User: The target is a bacterial HIT domain-containing protein.

Target sequence: MSETGCVFCAVVAALEEADTCPAGDAGHVLRKVQDLPASVAILAPDEYYRGYTLVVSKTHATELYELPDRESAQYFNDMLRVARAIAAAFRPRKMNYEVLGNTVAHLHWHLFPRYDSDPNPKRPTCETNHMPRLPEPQEYAETVAAIRRYLA

Starting minibinder sequence: LERLLRIMKETLKKVGYEAEVLGVDVDVEKREANVRLIGRKNGEEVPMLAKLELSEDGRTLDLGVKTDDKMIVAVIKRDEKGNVRMRLAEMAII

A model of the two together, with the target as the first chain:
């Protein structure tokens, strides 16, 4: 189930047979962390919170309660696997888990690792007003590899 | 400051915006500037909030620009020889 014009439908389709896909006009590349039964995990472009990862539903749905029960359970378990892998790889103080969709409604979890070194580690991510962090391609590759190590 | 704002305007021009600065707040200790501006593209005016952050050694400038539906991000680096390179991304706010 996909929808024309949906960014995440296009990303899911592109990553079905590839490990990367374009993220826009400026040449940035989205990187698949893992293909999962109900989702695709992709590394977020902004790595201010090291290991920040998106878990994108393979089905175009805009509300969690719209997924059939078996699929929603699988999607939730997919997200848990990714969260555990991130936590094992980077040992954050806490994981933050968000499903928002105010701009792009296609279901995607935000998995934010939070660290003691964060400026305001007890406040929601939306309150930090941090500069986006775009590491070099090698760091992105190392981050993907680190997370994948704990997904195998 | 004026050099950093010029770099910001040049960066926004690469993604199609002519920028008009409305206000600047500078934090010298953090090497940050927060800029309120209007970006103009195809006859449309888009309010923007930009944050510029200069590294401690002065060789890396981070630029983040937010609108209501997208983010424009650039990292501008100058090496020890003075060569400048830029990484630029425009992405939907998700």
């Amino acid at each position: 189930m996909s929808e024309t014009g949906c960014v995440f439908c296009a990303v899911v389709a592109a990553l079905e047979e590839a490990d990367t896909c374009p993220a826009g006009d400026a040449g940035h590349v989205l990187r698949k962390v893992q293909d999962l039964p109900a989702s695709v995990a992709i590394l977020a472009p902004d790595e201010y919170y090291r290991g920040y990862t998106l878990v994108v539903s393979k089905t175009h749905a805009t509300e969690l309660y719209e997924l059939p029960d078996r699929e929603s359970a699988q999607y939730f378990n997919d997200m848990l696997r990714v969260a555990r892998a991130i936590a094992a790889a980077f040992r954050p103080r806490k994981m933050n888990y968000e499903v928002l969709g105010n701009t792009v409604a296609h279901l995607h979890w935000h998995l934010f690792p939070r660290y003691d070194s964060d400026p305001n580690p007890k406040r929601p991510t939306c309150e930090t007003n941090h500069m986006p962090r775009l590491p070099e391609p090698q760091e992105y590759a190392e981050t993907v590899a680190a997370i994948r190590r704990y997904l195998a | 400051l004026e050099r950093l704002l010029r770099i910001m305007k040049e960066t926004l021009k690469k993604v199609g915006y002519e920028a008009e600065v409305l206000g600047v707040d500078v934090d010298v200790e953090k090497r940050e500037a927060n800029v309120r501006l209007i970006g103009r593209k195809n006859g449309e005016e888009v309010p923007m909030l930009a944050k510029l952050e200069l590294s401690e050694d002065g060789r890396t400038l981070d630029l983040g620009v937010k609108t209501d539906d997208k983010m424009i991000v650039a990292v501008i680096k100058r090496d020890e020889k003075g060569n400048v390179r830029m990484r630029l991304a425009e992405m939907a706010i998700i």

All structures and binding outcomes discussed here are computed, not measured.

What does the binder mutation R85F do in the first round?

Model: Predicted affinity is essentially unchanged, so the starting design remains the reference, the design each variant is built on and compared with. R85, on binder strand 6, forms a salt bridge with target E136, whereas phenylalanine finds no lasting partner. That bridge appears dispensable.

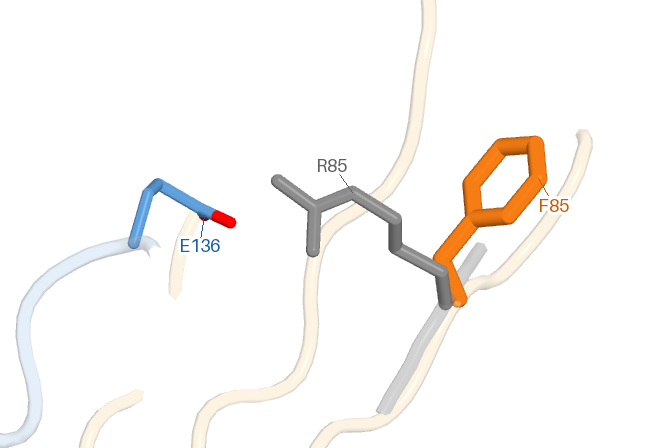
R85F near target E136, with the old side chain gray, the new one orange and target residues blue. Each close-up shows one of several predicted models, with close polar atoms joined by dashes; the text follows the consensus of the predictions, so the two can differ.

User: What about R85K?

Model: It ranks about level with the reference, which stays. Lysine keeps the positive charge but does not hold the bridge to target E136, again suggesting that position 85 contributes little.

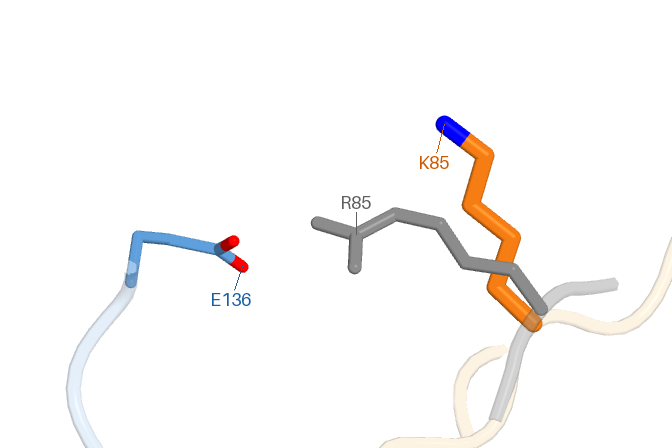
R85K beside target E136.

User: And V73E together with R87V?

Model: The pair ranks lower and is dropped. In the reference, V73 on strand 5 rests against target P132 and L134, while binder R87 hydrogen-bonds to the backbone of L134 and P135. The variant cannot be placed reliably, so its contacts are unknown. A charge against a nonpolar patch or the loss of arginine's hydrogen bonds could each be responsible.

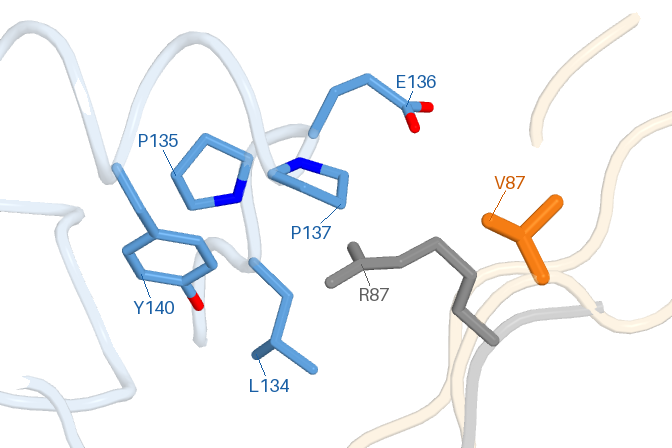
R87V overlaid on the reference pose, with target L134, P135, E136, P137 and Y140.

User: How does L52G fare?

Model: It is predicted to be tolerated, without a gain, and is not kept. Neither leucine nor glycine at this strand 3 position makes a persistent contact with the target.

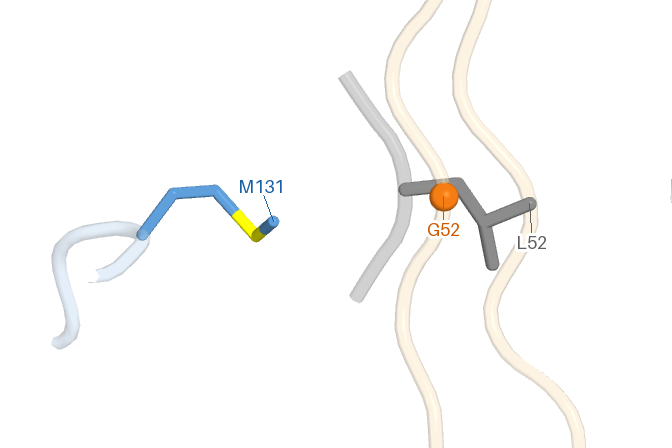
L52G with target M131.

User: What happens with L88Y and I94V?

Model: Predicted affinity holds steady, and the reference stands. On strand 6, L88 grazes target A26, and tyrosine only brushes D25, A26, H28 and L134. In the binder's tail, I94 lies against target L54, V104 and H110, while valine instead makes a backbone hydrogen bond with T103, possibly an even trade.

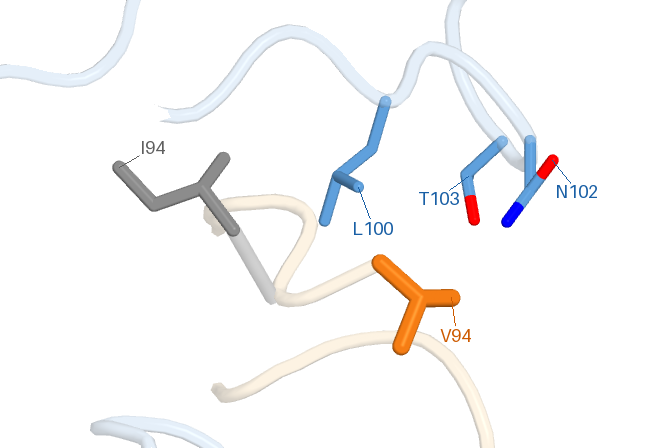
I94V near target L100, N102 and T103, with the old binder overlaid on the new pose.

User: And K66L with V73I?

Model: This round ranks about the same, so neither is retained. Position 66, on strand 4, has no stable target partner either way. I73 keeps target P132 and exchanges L134 for D46. Elsewhere, binder D62 meets target M131, while the tail leaves L54 and V104.

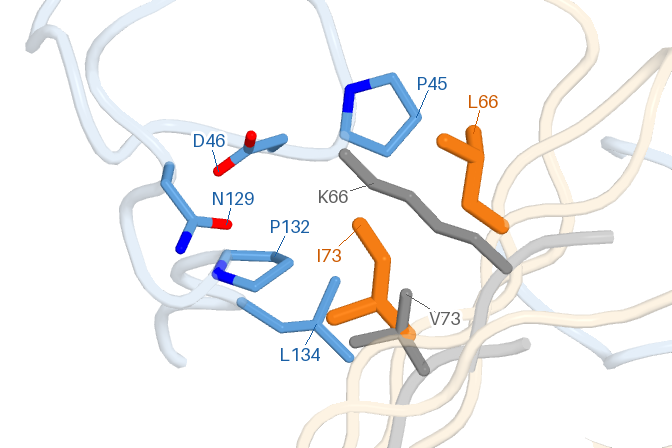
V73I and K66L with target P45, D46, N129, P132 and L134.

User: What does V73A do?

Model: The variant is predicted to bind more tightly and becomes the reference. Alanine still reaches target P132 and L134. Binder A92 gains contact with target T103, and I94 trades L54 and V104 for N102 and a backbone hydrogen bond with T103. The smaller side chain may let the sheet settle more comfortably against the target.

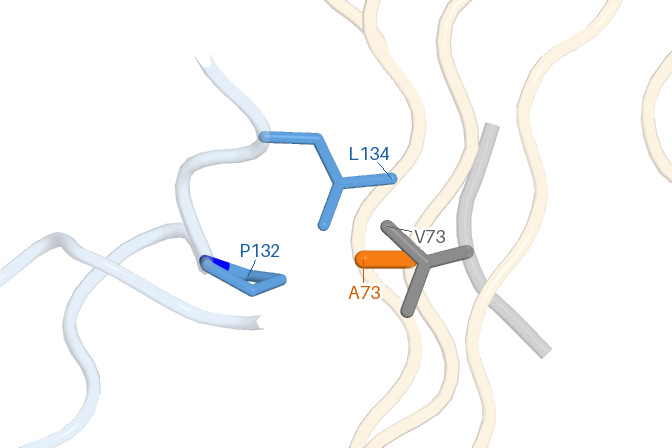
V73A against target P132 and L134.

User: What about adding I94V alone?

Model: Predicted affinity hardly moves, and I94 stays. Valine preserves the contact with target N102 and the hydrogen bonds to T103. Those bonds use the binder's backbone, which may explain why trimming the side chain matters little.

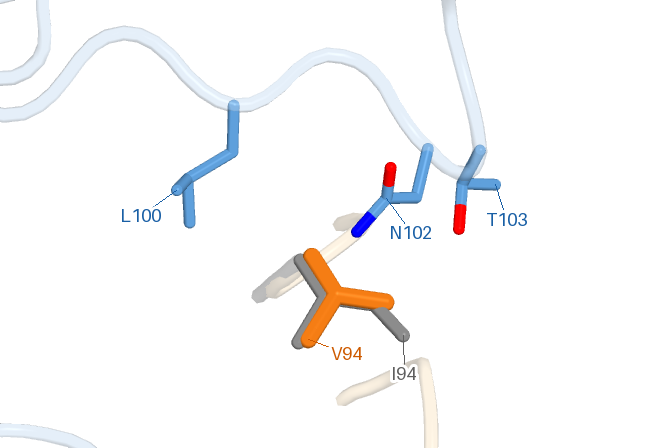
I94V with target L100, N102 and T103.

User: How do I38T and L88V fare together?

Model: Predicted affinity falls, and both are discarded. Position 38, on strand 2, has no regular target contact before or after. L88 rests on target A26, but valine only skims A26 and L134, and the tail loses N102 and T103. A looser fit or an effect of threonine on the binder's fold could be the cause.

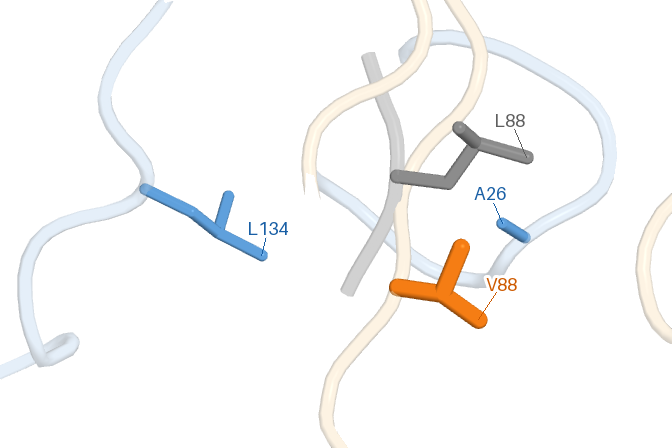
L88V near target A26 and L134.

User: And A73F?

Model: It is predicted to bind more weakly, so alanine stays. Phenylalanine keeps target P132 and L134 and adds D46, but binder A92 loses T103 and I94 loses N102. The ring may prop the surfaces apart, gaining a local contact at the expense of distant ones.

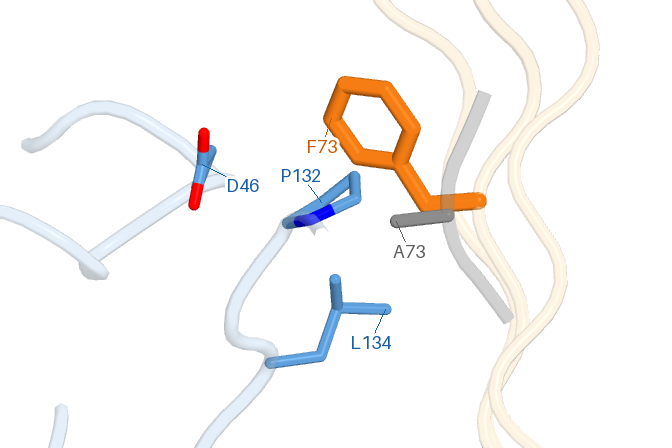
A73F with target D46, P132 and L134.

User: What does L63D do?

Model: It ranks far lower and is rejected. L63, on strand 4, makes only glancing contact with target M131 and P132, and the variant has no dependable binding pose. Such light contacts do not explain the drop. Leucine may instead support the binder's core, where a charge would be costly.

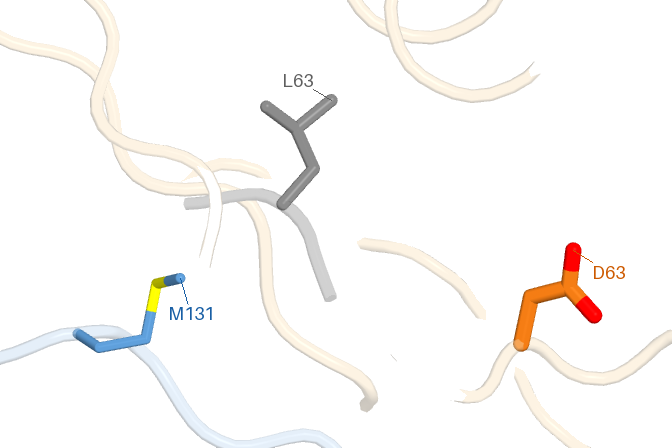
L63D overlaid on the reference pose, with target M131.

User: What about M91Y with I94V?

Model: Predicted affinity rises, and both mutations enter the reference. On strand 6, M91 touches target P45 and D46, while tyrosine keeps P45. The pose shifts, and V94 moves from target N102 and T103 to F8, L54, V104 and H108, its backbone hydrogen-bonding to H108 and H110. Binder K51 and E90 bond to the backbones of target N129 and D25, respectively, although E90 and D25 carry like charges. Since I94V alone is neutral, tyrosine probably drives the gain, perhaps with valine's help.

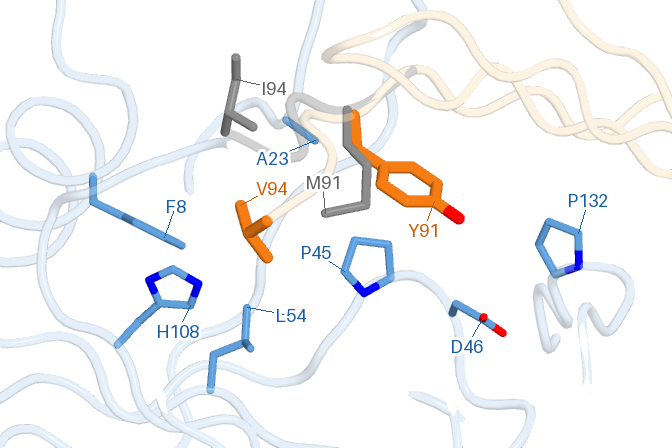
M91Y and I94V near target F8, P45, D46, L54 and H108, with the old binder overlaid on the new pose.

User: And R87V with V94H?

Model: The combination is predicted to be damaging and is set aside. V87 still touches target L134 but loses arginine's hydrogen bonds to the L134 and P135 backbone and its salt bridge with E136. H94 sits only loosely near target residues including V104, H108 and H110, though binder I93 gains a backbone bond to T103. Either mutation could account for the loss.

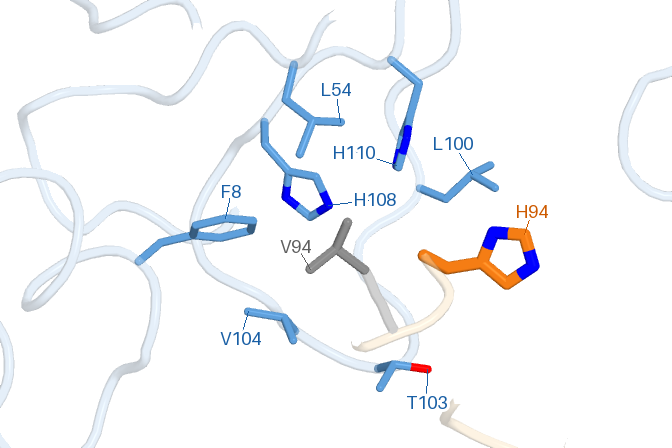
V94H among target F8, L54, V104, H108 and H110.

User: How does A89N fare?

Model: Predicted affinity is lower, so A89 remains. Alanine, on strand 6, fits against target H28 and L134. Asparagine keeps both and hydrogen-bonds to H28, but binder R87 no longer leans on L134, and E90 loses its bond to target D25. A larger, polar group here may cost more than its hydrogen bond returns.

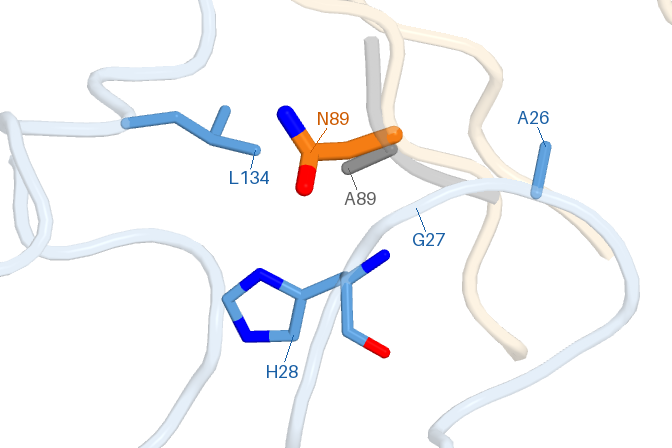
A89N with target A26, G27, H28 and L134.

User: What happens with K51M and I93L?

Model: This variant ranks higher and becomes the reference. On strand 3, methionine gives up lysine's bond to the target N129 backbone and lies along H130 as well as M131. In the tail, I93 brushes target T103 and V104, while leucine has no lasting contact. Binder K66 and D69 gain hydrogen bonds to target N129 and T103, respectively, and E90 leaves D25, losing both a bond and a likely repulsion. Nonpolar packing by methionine may help, but neither mutation is tested alone.

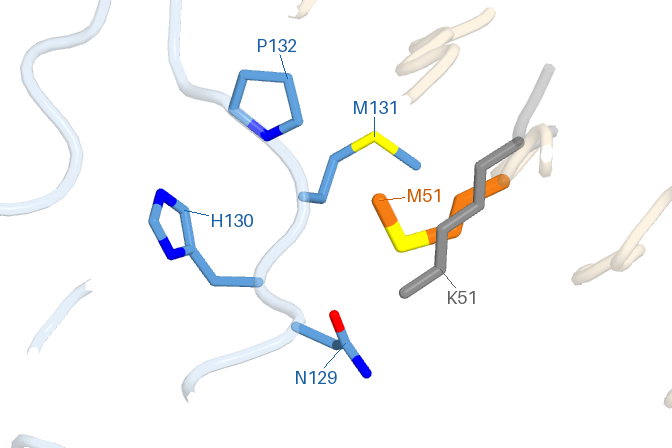
K51M beside target N129, H130, M131 and P132.

User: What about R87Y?

Model: The design is predicted to bind more weakly, and arginine stays. Tyrosine hydrogen-bonds to target E136 and touches P137, but forfeits the salt bridge and the bonds to the L134 and P135 backbone. This loop seems to suit arginine's charge and multiple hydrogen-bond donors, consistent with both rounds containing R87V.

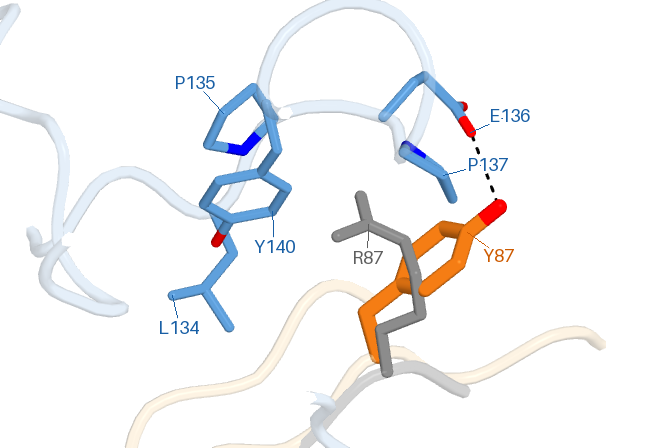
R87Y with target L134, P135, E136, P137 and Y140.

User: And G64M?

Model: Predicted affinity falls sharply, so glycine is retained. G64, on strand 4, just grazes target M131 and P132, whereas methionine presses against both. Binder R87 and V94 gain contacts, but M51, D69 and Y91 lose theirs with target H130, T103 and D46, respectively. Glycine probably leaves room that the target loop needs.

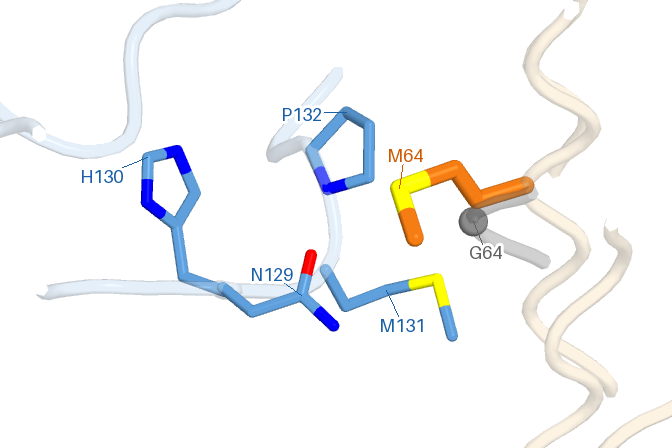
G64M against target N129, H130, M131 and P132.

User: Which design ranks highest overall?

Model: The one carrying K51M, V73A, M91Y, I93L and I94V, whose predicted affinity is far higher than the starting design's.

Its sequence: LERLLRIMKETLKKVGYEAEVLGVDVDVEKREANVRLIGRKNGEEVPMLAMLELSEDGRTLDLGVKTDDKMIAAVIKRDEKGNVRMRLAEYALV

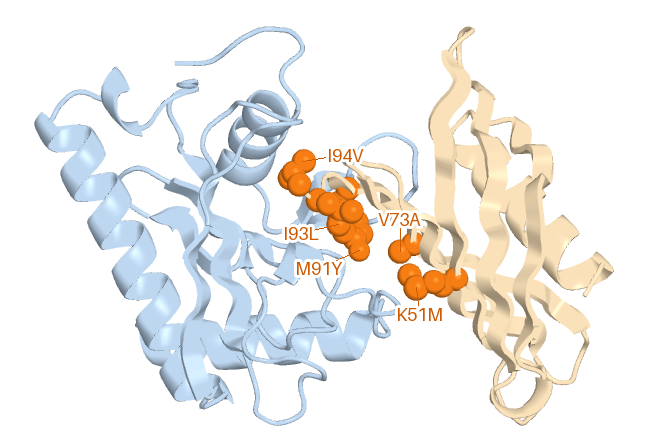
The whole final complex, with the target pale blue, the binder pale orange and side chains that differ from the start as orange spheres.

User: What does this target want from a binder?

Model: The predictions favor a sheet that fits closely against the target loop from N129 to E136. That means small binder residues at 64, 73 and 89, facing target M131, P132, L134 and nearby H28, and arginine at 87 to engage the loop's backbone and E136.

Around that center, the favored design has methionine at 51 against target H130 and M131, tyrosine at 91 against P45 and D46, and leucine at 88 against A26, although each rests on paired mutations. Valine or isoleucine suits position 94. The tail's placement varies between models, and in the final one its backbone bonds to target T103. Position 85 appears permissive.

The predictions argue against bulk at binder positions 64 and 73, asparagine at 89, aspartate at 63 and replacing R87, even when the new side chain adds a contact of its own.